Mutations in a nanobody designed against a VVA1548 family protein

The target was a putative CRISPR-associated protein of the VVA1548 family, from Pseudomonadota: MTTYFVSRHQGAKDWAQQQGIHIDALVDHIDPSQIQAGDIVIGTLPVHLAAEVQAQGGRYLHLTLNLSAEQRGKELSAADMEAAHASLTEYQITPLTNL

The starting nanobody, numbered sequentially rather than by an antibody scheme, was: EVQLVESGGGLVQPGGSLRLSCAASGRTFSISFMAWYRQAPGKGRELVAGINSDGSTNYADSVKGRFTISRDNAKNTLYLQMNSLRPEDTAVYYCAATGISLYIRARNLDFLFKYWGQGTLVTVSS

This is the structural model for those sequences.
């Protein structure tokens, strides 16, 4: 089982590193074809990539951070991260068929 | 130093009740997600119940209707009321908390918790 954190936003990457969460790979982008069954992907993927992660047997956890425009692209203090009201929601995403 | 200390475990007969407490010290956890986990011998650690800062809760299907998680932010304490206990509830119960405000709606995510207690043993046996 490999845990990926995927985001192009430096504030989200900084948050992840400051939390003490076990993350095996911290990346800007992910190729869903590399996901093994049981892998975990945390991030802000486009919907179609999140669906592909799940098609490979992975789990997708969507991260939302309430960062101000001023905070984006900066290293964040512990107080900034506490104020971000982060949420982590697991989604099941399946494209419709037979349209 | 940040510590989570569980208490309230023990031996109880099937159908009985126990109340677990988790006293947190060294920081306030009022904005953190907090949870109870359990680990039976030879099994992986599993989520029992979690509670967000807004009071919303998550329960494992196996304990719904029997267990109630609650928190007292003024006392920095997490509780688990366990009713109608069964032999399969026998496990070491752990208190856990995230390092920050984190709203969680997901299946078992033990890798997200920065702080863990040492555990308290619950044995349900005739």
């Amino acid at each position: 089982m490999t845990t990926y954190f995927v985001s192009r936003h430096q504030g989200a990457k900084d948050w992840a590193q400051q939390q003490g969460i076990h993350i095996d790979a911290l990346v800007d982008h992910i190729d869903p074809s590399q996901i093994q069954a049981g892998d975990i992907v945390i991030g802000t993927l486009p919907v179609h990539l999140a669906a592909e992660v799940q098609a490979q047997g992975g789990r997708y956890l969507h991260l939302t951070l309430n960062l101000s425009a001023e905070q984006r692209g900066k290293e964040l203090s512990a107080a900034d991260m506490e104020a971000a009201h982060a949420s982590l929601t697991e989604y099941q995403i399946t494209p419709l068929t037979n349209l | 130093e940040v510590q989570l200390v569980e208490s309230g475990g023990g031996l109880v007969q099937p159908g009985g009740s126990l109340r677990l407490s988790c006293a947190a010290s060294g920081r306030t956890f009022s904005i953190s997600f907090m949870a109870w986990y359990r680990q039976a011998p030879g099994k992986g650690r599993e989520l029992v119940a979690g509670i967000n800062s807004d009071g919303s809760t998550n329960y494992a299907d196996s304990v719904k209707g029997r267990f109630t998680i609650s928190r007292d932010n003024a006392k920095n304490t997490l509780y688990l009321q366990m009713n109608s206990l069964r032999p399969e509830d026998t496990a070491v119960y752990y208190c856990a908390a995230t390092g920050i405000s984190l709203y969680i709606r997901a299946r078992n995510l033990d890798f997200l918790f920065k702080y863990w207690g040492q555990g308290t043993l619950v044995t349900v046996s005739s």

All structures and effects on binding were computed, and none was tested experimentally.

The first variant carried Leu102Met + Tyr103Gln + Ala106Asn in the nanobody's CDR3. Leu102 had rested against the target's Trp15, Ala86, Ser87 and Leu88, Tyr103 had paired backbones with Ala86 and Leu88, and Ala106 had touched target Glu90. Together the mutations loosened the predicted grip. No reliable pose emerged, but more polar side chains may have packed less well.

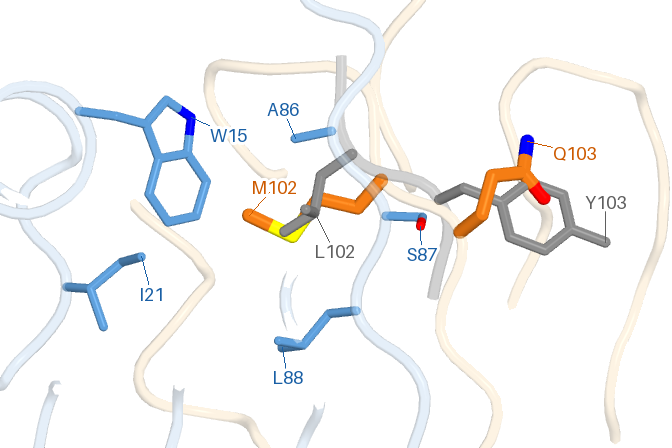
Tyr103Gln and Leu102Met are overlaid on the earlier pose, with old side chains gray, new ones orange, and target Trp15, Ile21 and Ala86 to Leu88 blue. These views use one predicted model apiece and draw its polar contacts as dashes; the text counts only contacts that most of the models share.

Ser101Thr altered a serine that only grazed the target's Glu82, His85 and Ala86. With this mutation, binding was expected to weaken. The model could not place the nanobody securely, and the serine's slight contacts did not explain the loss.

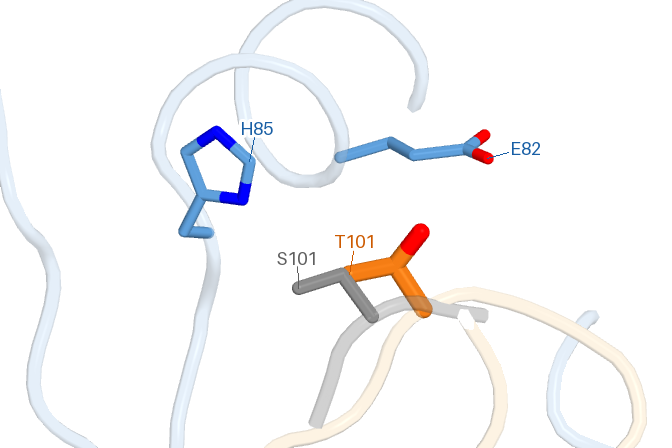
Ser101Thr is shown beside target Glu82 and His85.

Ile31Thr + Asn108Ser + Leu109Ile came next. Ile31 in CDR1 had brushed target Glu82, Asn108 had made a backbone hydrogen bond with target Arg59, and Leu109 had leaned on target Leu61. Predicted binding improved, making this the best design so far. Thr31 made no lasting contact, Ser108 kept the bond, Ile109 reached both Arg59 and Leu61, and the nanobody's Ala106 now met Leu61. Fuller packing on this target strand may have helped, although no mutation was isolated.

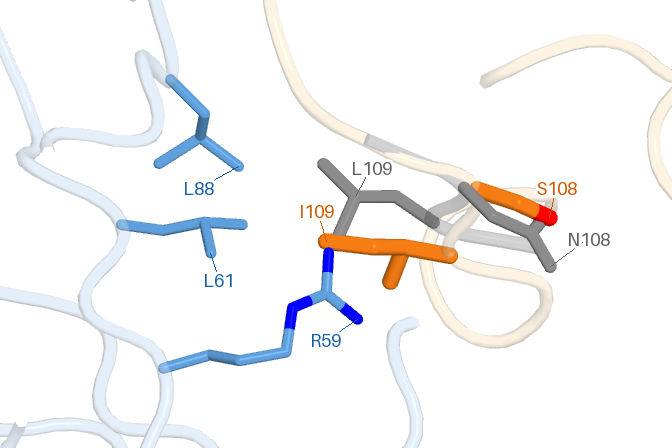
Leu109Ile and Asn108Ser are shown with target Arg59, Leu61 and Leu88.

In Ile100Tyr + Leu102Trp + Arg107Ile, the first two mutations replaced residues lying against target Trp15, and the third replaced the salt-bridge partner of target Glu90. The variant was predicted to bind far worse and was dropped. Its pose was uncertain, but crowding by two aromatic rings and loss of the charge pair were plausible causes.

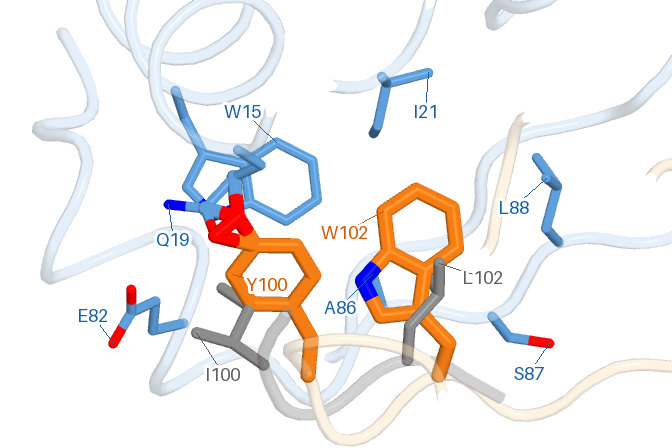
Leu102Trp and Ile100Tyr are shown near target Trp15, Gln19, Glu82 and Leu88.

Ala106Tyr enlarged the small residue touching target Leu61. Modelled binding deteriorated sharply against the best design so far. No dependable pose was obtained, though the site probably lacked room for a ring.

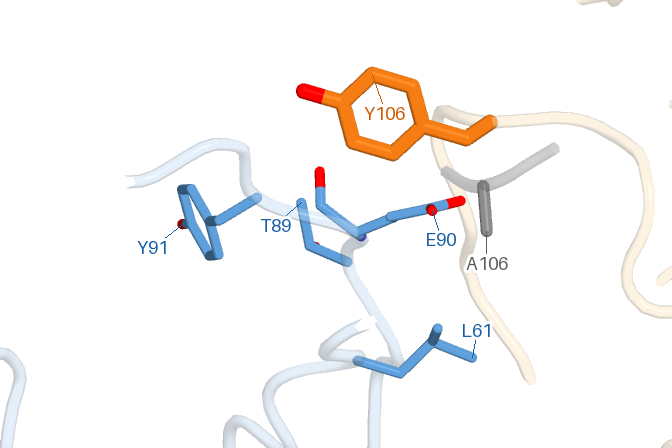
Ala106Tyr is overlaid on the earlier pose beside target Leu61, Thr89, Glu90 and Tyr91.

Arg105Ile replaced a residue that lay against target Thr89 and paired backbones with Leu88 and Glu90. Grafting it onto the best design so far greatly loosened the predicted grip. The pose shifted: Ile105 rested on Glu90, while the nanobody's Ser101 and Tyr103 took over the backbone bonds. Its Ile100 and Leu102 lost their packing on target Gln19 and Trp15, respectively, suggesting that the new pairing came at the expense of contact with the target's helix.

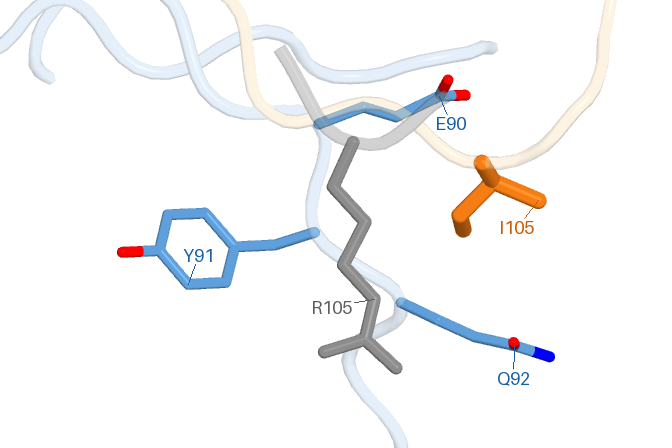
Arg105Ile is shown near target Glu90, Tyr91 and Gln92, with the earlier nanobody overlaid on the new pose.

Ile100Leu + Tyr103Val + Arg107Glu changed residues that had touched, respectively, the target's Trp15, Gln19 and Glu82, its Ala86 to Leu88 stretch, and its Arg59 and Glu90. Binding was expected to weaken. Val103 preserved the tyrosine's contacts, but Leu100 retained only Gln19, Glu107 lacked the salt bridge, and the nanobody's Ile109 left Arg59 and Leu61. Reduced packing and an acid placed near Glu90 may both have contributed.

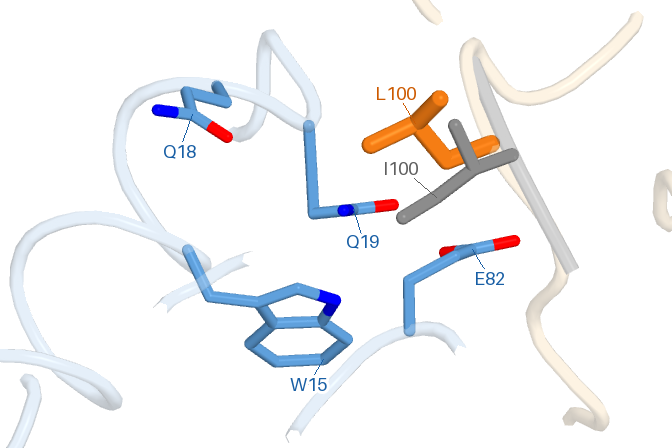
Ile100Leu is shown with target Trp15, Gln18, Gln19 and Glu82.

Arg105Thr + Leu112Lys + Lys114Arg altered the strand-pairing arginine, a leucine seated on target Ile21 and Leu88, and a lysine touching target Gly20. When these were introduced, computed binding was much weakened. The complex could not be modelled with confidence, but a charge at the hydrophobic site of Leu112 was a likely penalty.

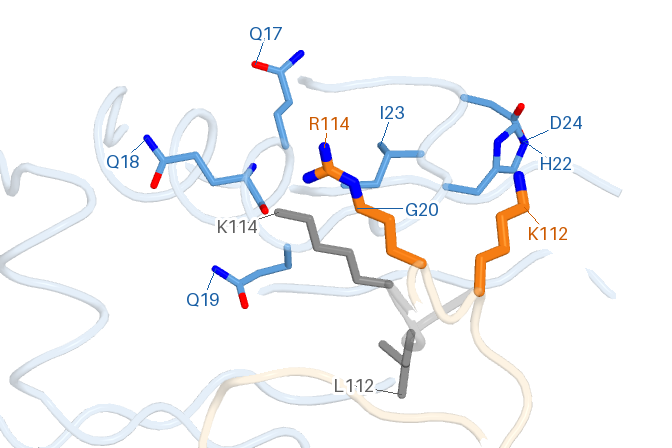
Lys114Arg and Leu112Lys are overlaid on the earlier pose near target Gln18, Gln19, Gly20 and His22.

Leu102Pro + Tyr103Phe + Arg107His replaced the leucine on target Trp15, the tyrosine on target Ser87 and the arginine bridging to target Glu90. This variant was set aside, with far poorer predicted binding. Its contacts could not be assigned. Proline may have distorted the backbone beside the paired segment, and histidine, being mostly neutral, would be a poor salt-bridge partner.

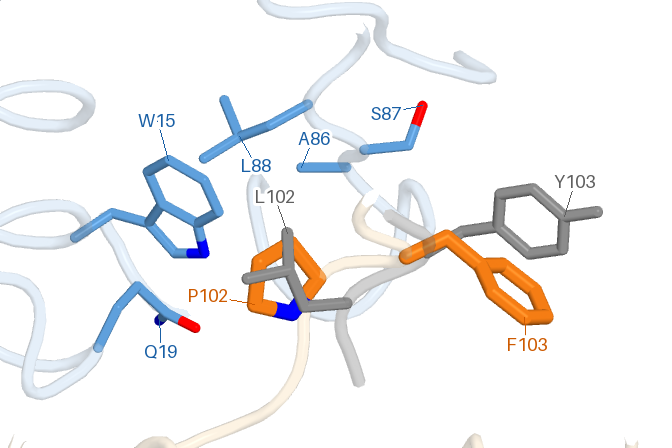
Leu102Pro and Tyr103Phe are shown with target Trp15, Gln19 and Ala86 to Leu88.

Phe113Thr removed a ring that scarcely reached target Gly20. Modelled binding fell steeply, and no clear pose remained. So marginal a contact did not explain the loss, and the ring may instead have supported the shape of CDR3.

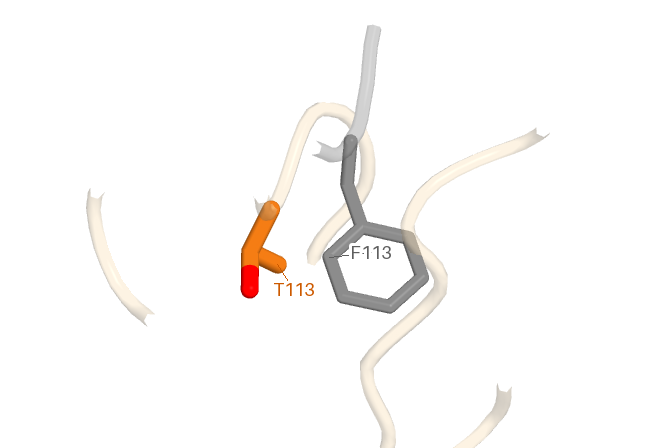
Phe113Thr is shown with no target residue close enough to be drawn.

Leu102Ile + Tyr103Arg + Phe111Tyr changed two residues along target Ala86 to Leu88 and a phenylalanine nestled among target Thr3, Ile21, His22, Ile40 and Ile42. The mutations loosened the predicted grip. Ile102 kept the leucine's contacts, Arg103 held only the backbone pairing with Leu88, and Tyr111 moved to target Ile40, Arg59 and Leu61. Hydrogen bonds appeared at target Gln18, Gly20 and His22, while the nanobody's Ser108 and Ile109 lost contacts with Arg59. The added hydroxyl may have suited the largely nonpolar site poorly.

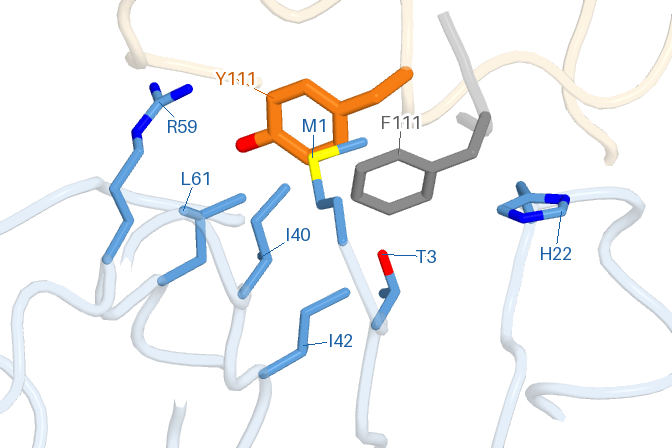
Phe111Tyr is shown among target Thr3, His22, Ile40, Ile42, Arg59 and Leu61.

Ser32Arg replaced a CDR1 serine with no stable target contact. Binding was expected to strengthen greatly, and the variant became the best design so far. Arg32 also lacked a stable contact, but the nanobody's Gly99 and Ser101 gained backbone hydrogen bonds with target Gln19, and Ser101 bonded to target Glu82. The benefit thus seemed indirect, perhaps arising from attraction to Glu82 or better positioning of CDR3.

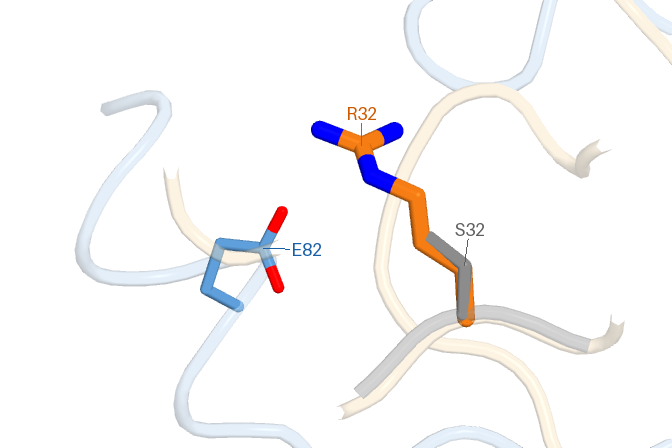
Ser32Arg is shown with target Glu82.

In Gly99Ile + Leu102Trp + Leu112Phe, the glycine had bonded to target Gln19, while the leucines had shared target Leu88 and touched Trp15 and Ile21, respectively. When these mutations were introduced, predicted binding was much weakened. The pose was unresolved, but three larger side chains may have overfilled the interface.

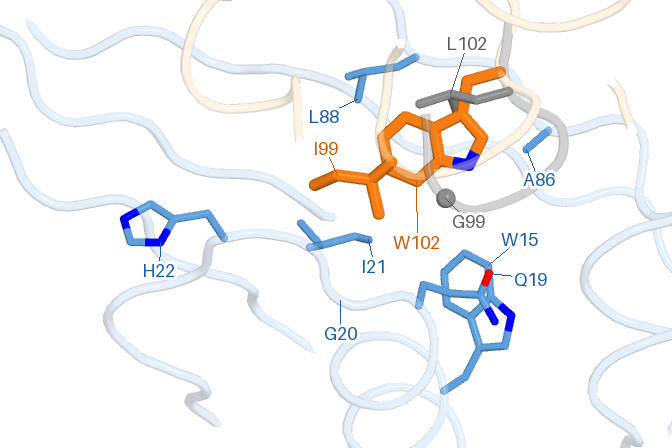
Leu102Trp and Gly99Ile are shown near target Trp15, Gln19, Ile21 and Leu88.

Phe33Tyr + Gly99Thr + Ser108Asn changed a CDR1 ring without persistent target contact and two residues making backbone hydrogen bonds with target Gln19 and Arg59. The variant was predicted to bind better and was kept. Tyr33 made no firm contact, Thr99 bonded to Gln19, and Asn108 only skimmed target Ile40 and Arg59. In a shifted pose, the nanobody's Arg32 bonded to target His85, while its Ile100 and Ser101 released Gln19. CDR3 had slid two residues along the target strand, so that Ser101 and Tyr103 supplied the backbone pairing and Arg105 the salt bridge. This arrangement may have accounted for the gain, which could not be credited to one mutation.

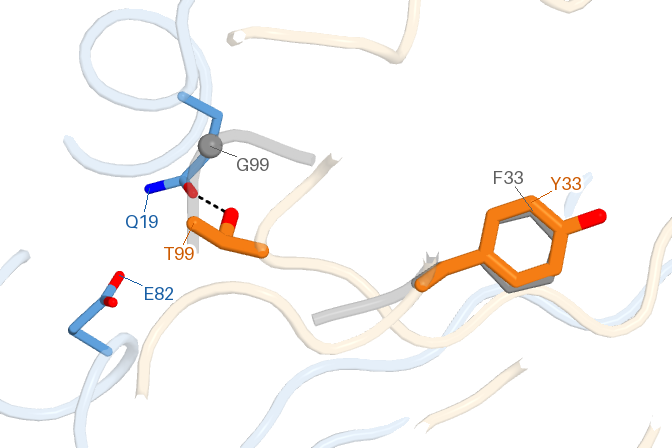
Gly99Thr and Phe33Tyr are shown near target Gln19 and Glu82, with the earlier nanobody overlaid on the new pose.

Arg105Glu + Phe111Lys + Lys114Tyr replaced the new partner of target Glu90, the ring on target Thr3, Ile40 and Ile42, and a lysine now bonded to the backbone of target Gln18. Computed binding deteriorated severely. The pose moved, with Glu105 keeping its backbone bonds but not the salt bridge, Lys111 turning to target Met1, and Tyr114 pairing with target Gly20. Charge reversal and the lost hydrophobic packing probably both mattered.

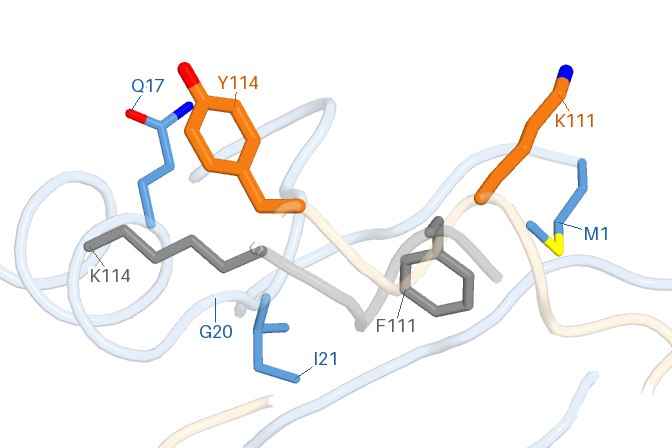
Phe111Lys and Lys114Tyr are shown near target Met1, Gln17, Gly20 and Ile21, with the earlier nanobody overlaid on the new pose.

Lys114Ser shortened the lysine that lay along target Gln19 and reached the backbone of Gln18. Binding was expected to weaken greatly. Ser114 bonded to the backbone of Gln19 instead, while the nanobody's Arg32 lost target His85 and its Ile100 lost target Ser87. The lysine's reach or charge may therefore have steadied the wider interface.

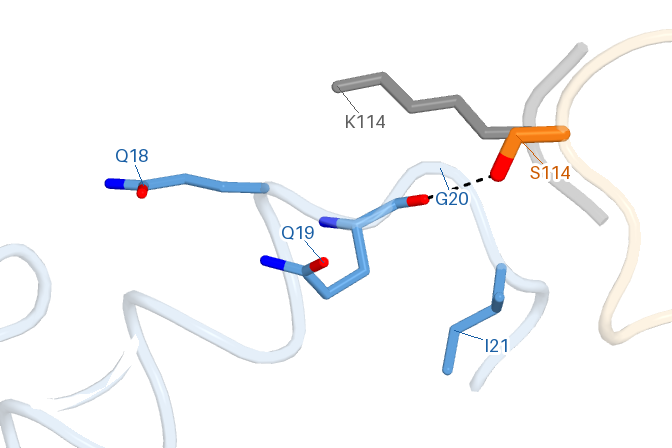
Lys114Ser is shown with target Gln18, Gln19, Gly20 and Ile21.

The best design overall carried Ile31Thr + Ser32Arg + Phe33Tyr + Gly99Thr + Leu109Ile, with position 108 restored to asparagine. It had a confidently modelled interface and was predicted to bind far better than the start. Its sequence was: EVQLVESGGGLVQPGGSLRLSCAASGRTFSTRYMAWYRQAPGKGRELVAGINSDGSTNYADSVKGRFTISRDNAKNTLYLQMNSLRPEDTAVYYCAATTISLYIRARNIDFLFKYWGQGTLVTVSS

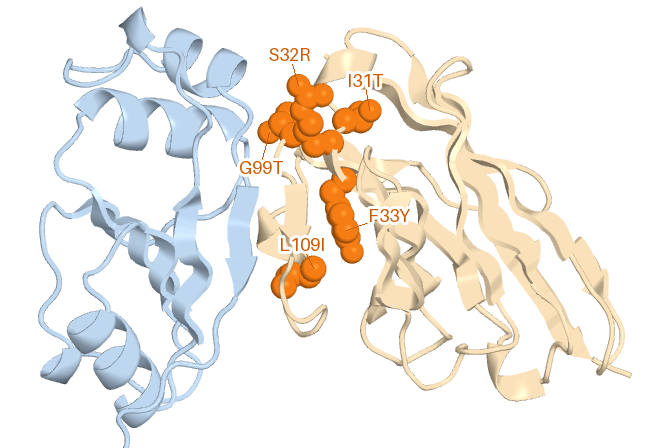
The final complex is shown with the target pale blue, the nanobody pale orange and the side chains that differ from the start as orange spheres.

The predictions favored a CDR3 that paired backbones with the target's Ala86, Leu88 and Glu90, finally through Ser101 and Tyr103. Around this pairing they favored aliphatic side chains at nanobody positions 100, 102, 104 and 112, covering target Trp15, Ile21, Leu61 and Leu88, and phenylalanine at 111 against target Ile40 and Ile42. Long basic residues completed the interface, with Arg105 at target Glu90, Arg32 at target His85 and Lys114 at target Gln18 and Gln19. Single mutations argued against threonine at 101 or 113, isoleucine at 105, tyrosine at 106 and serine at 114. Combined mutations argued, less directly, against large rings at 100 and 102, charges at 111 and 112, and acids facing the target's Glu90.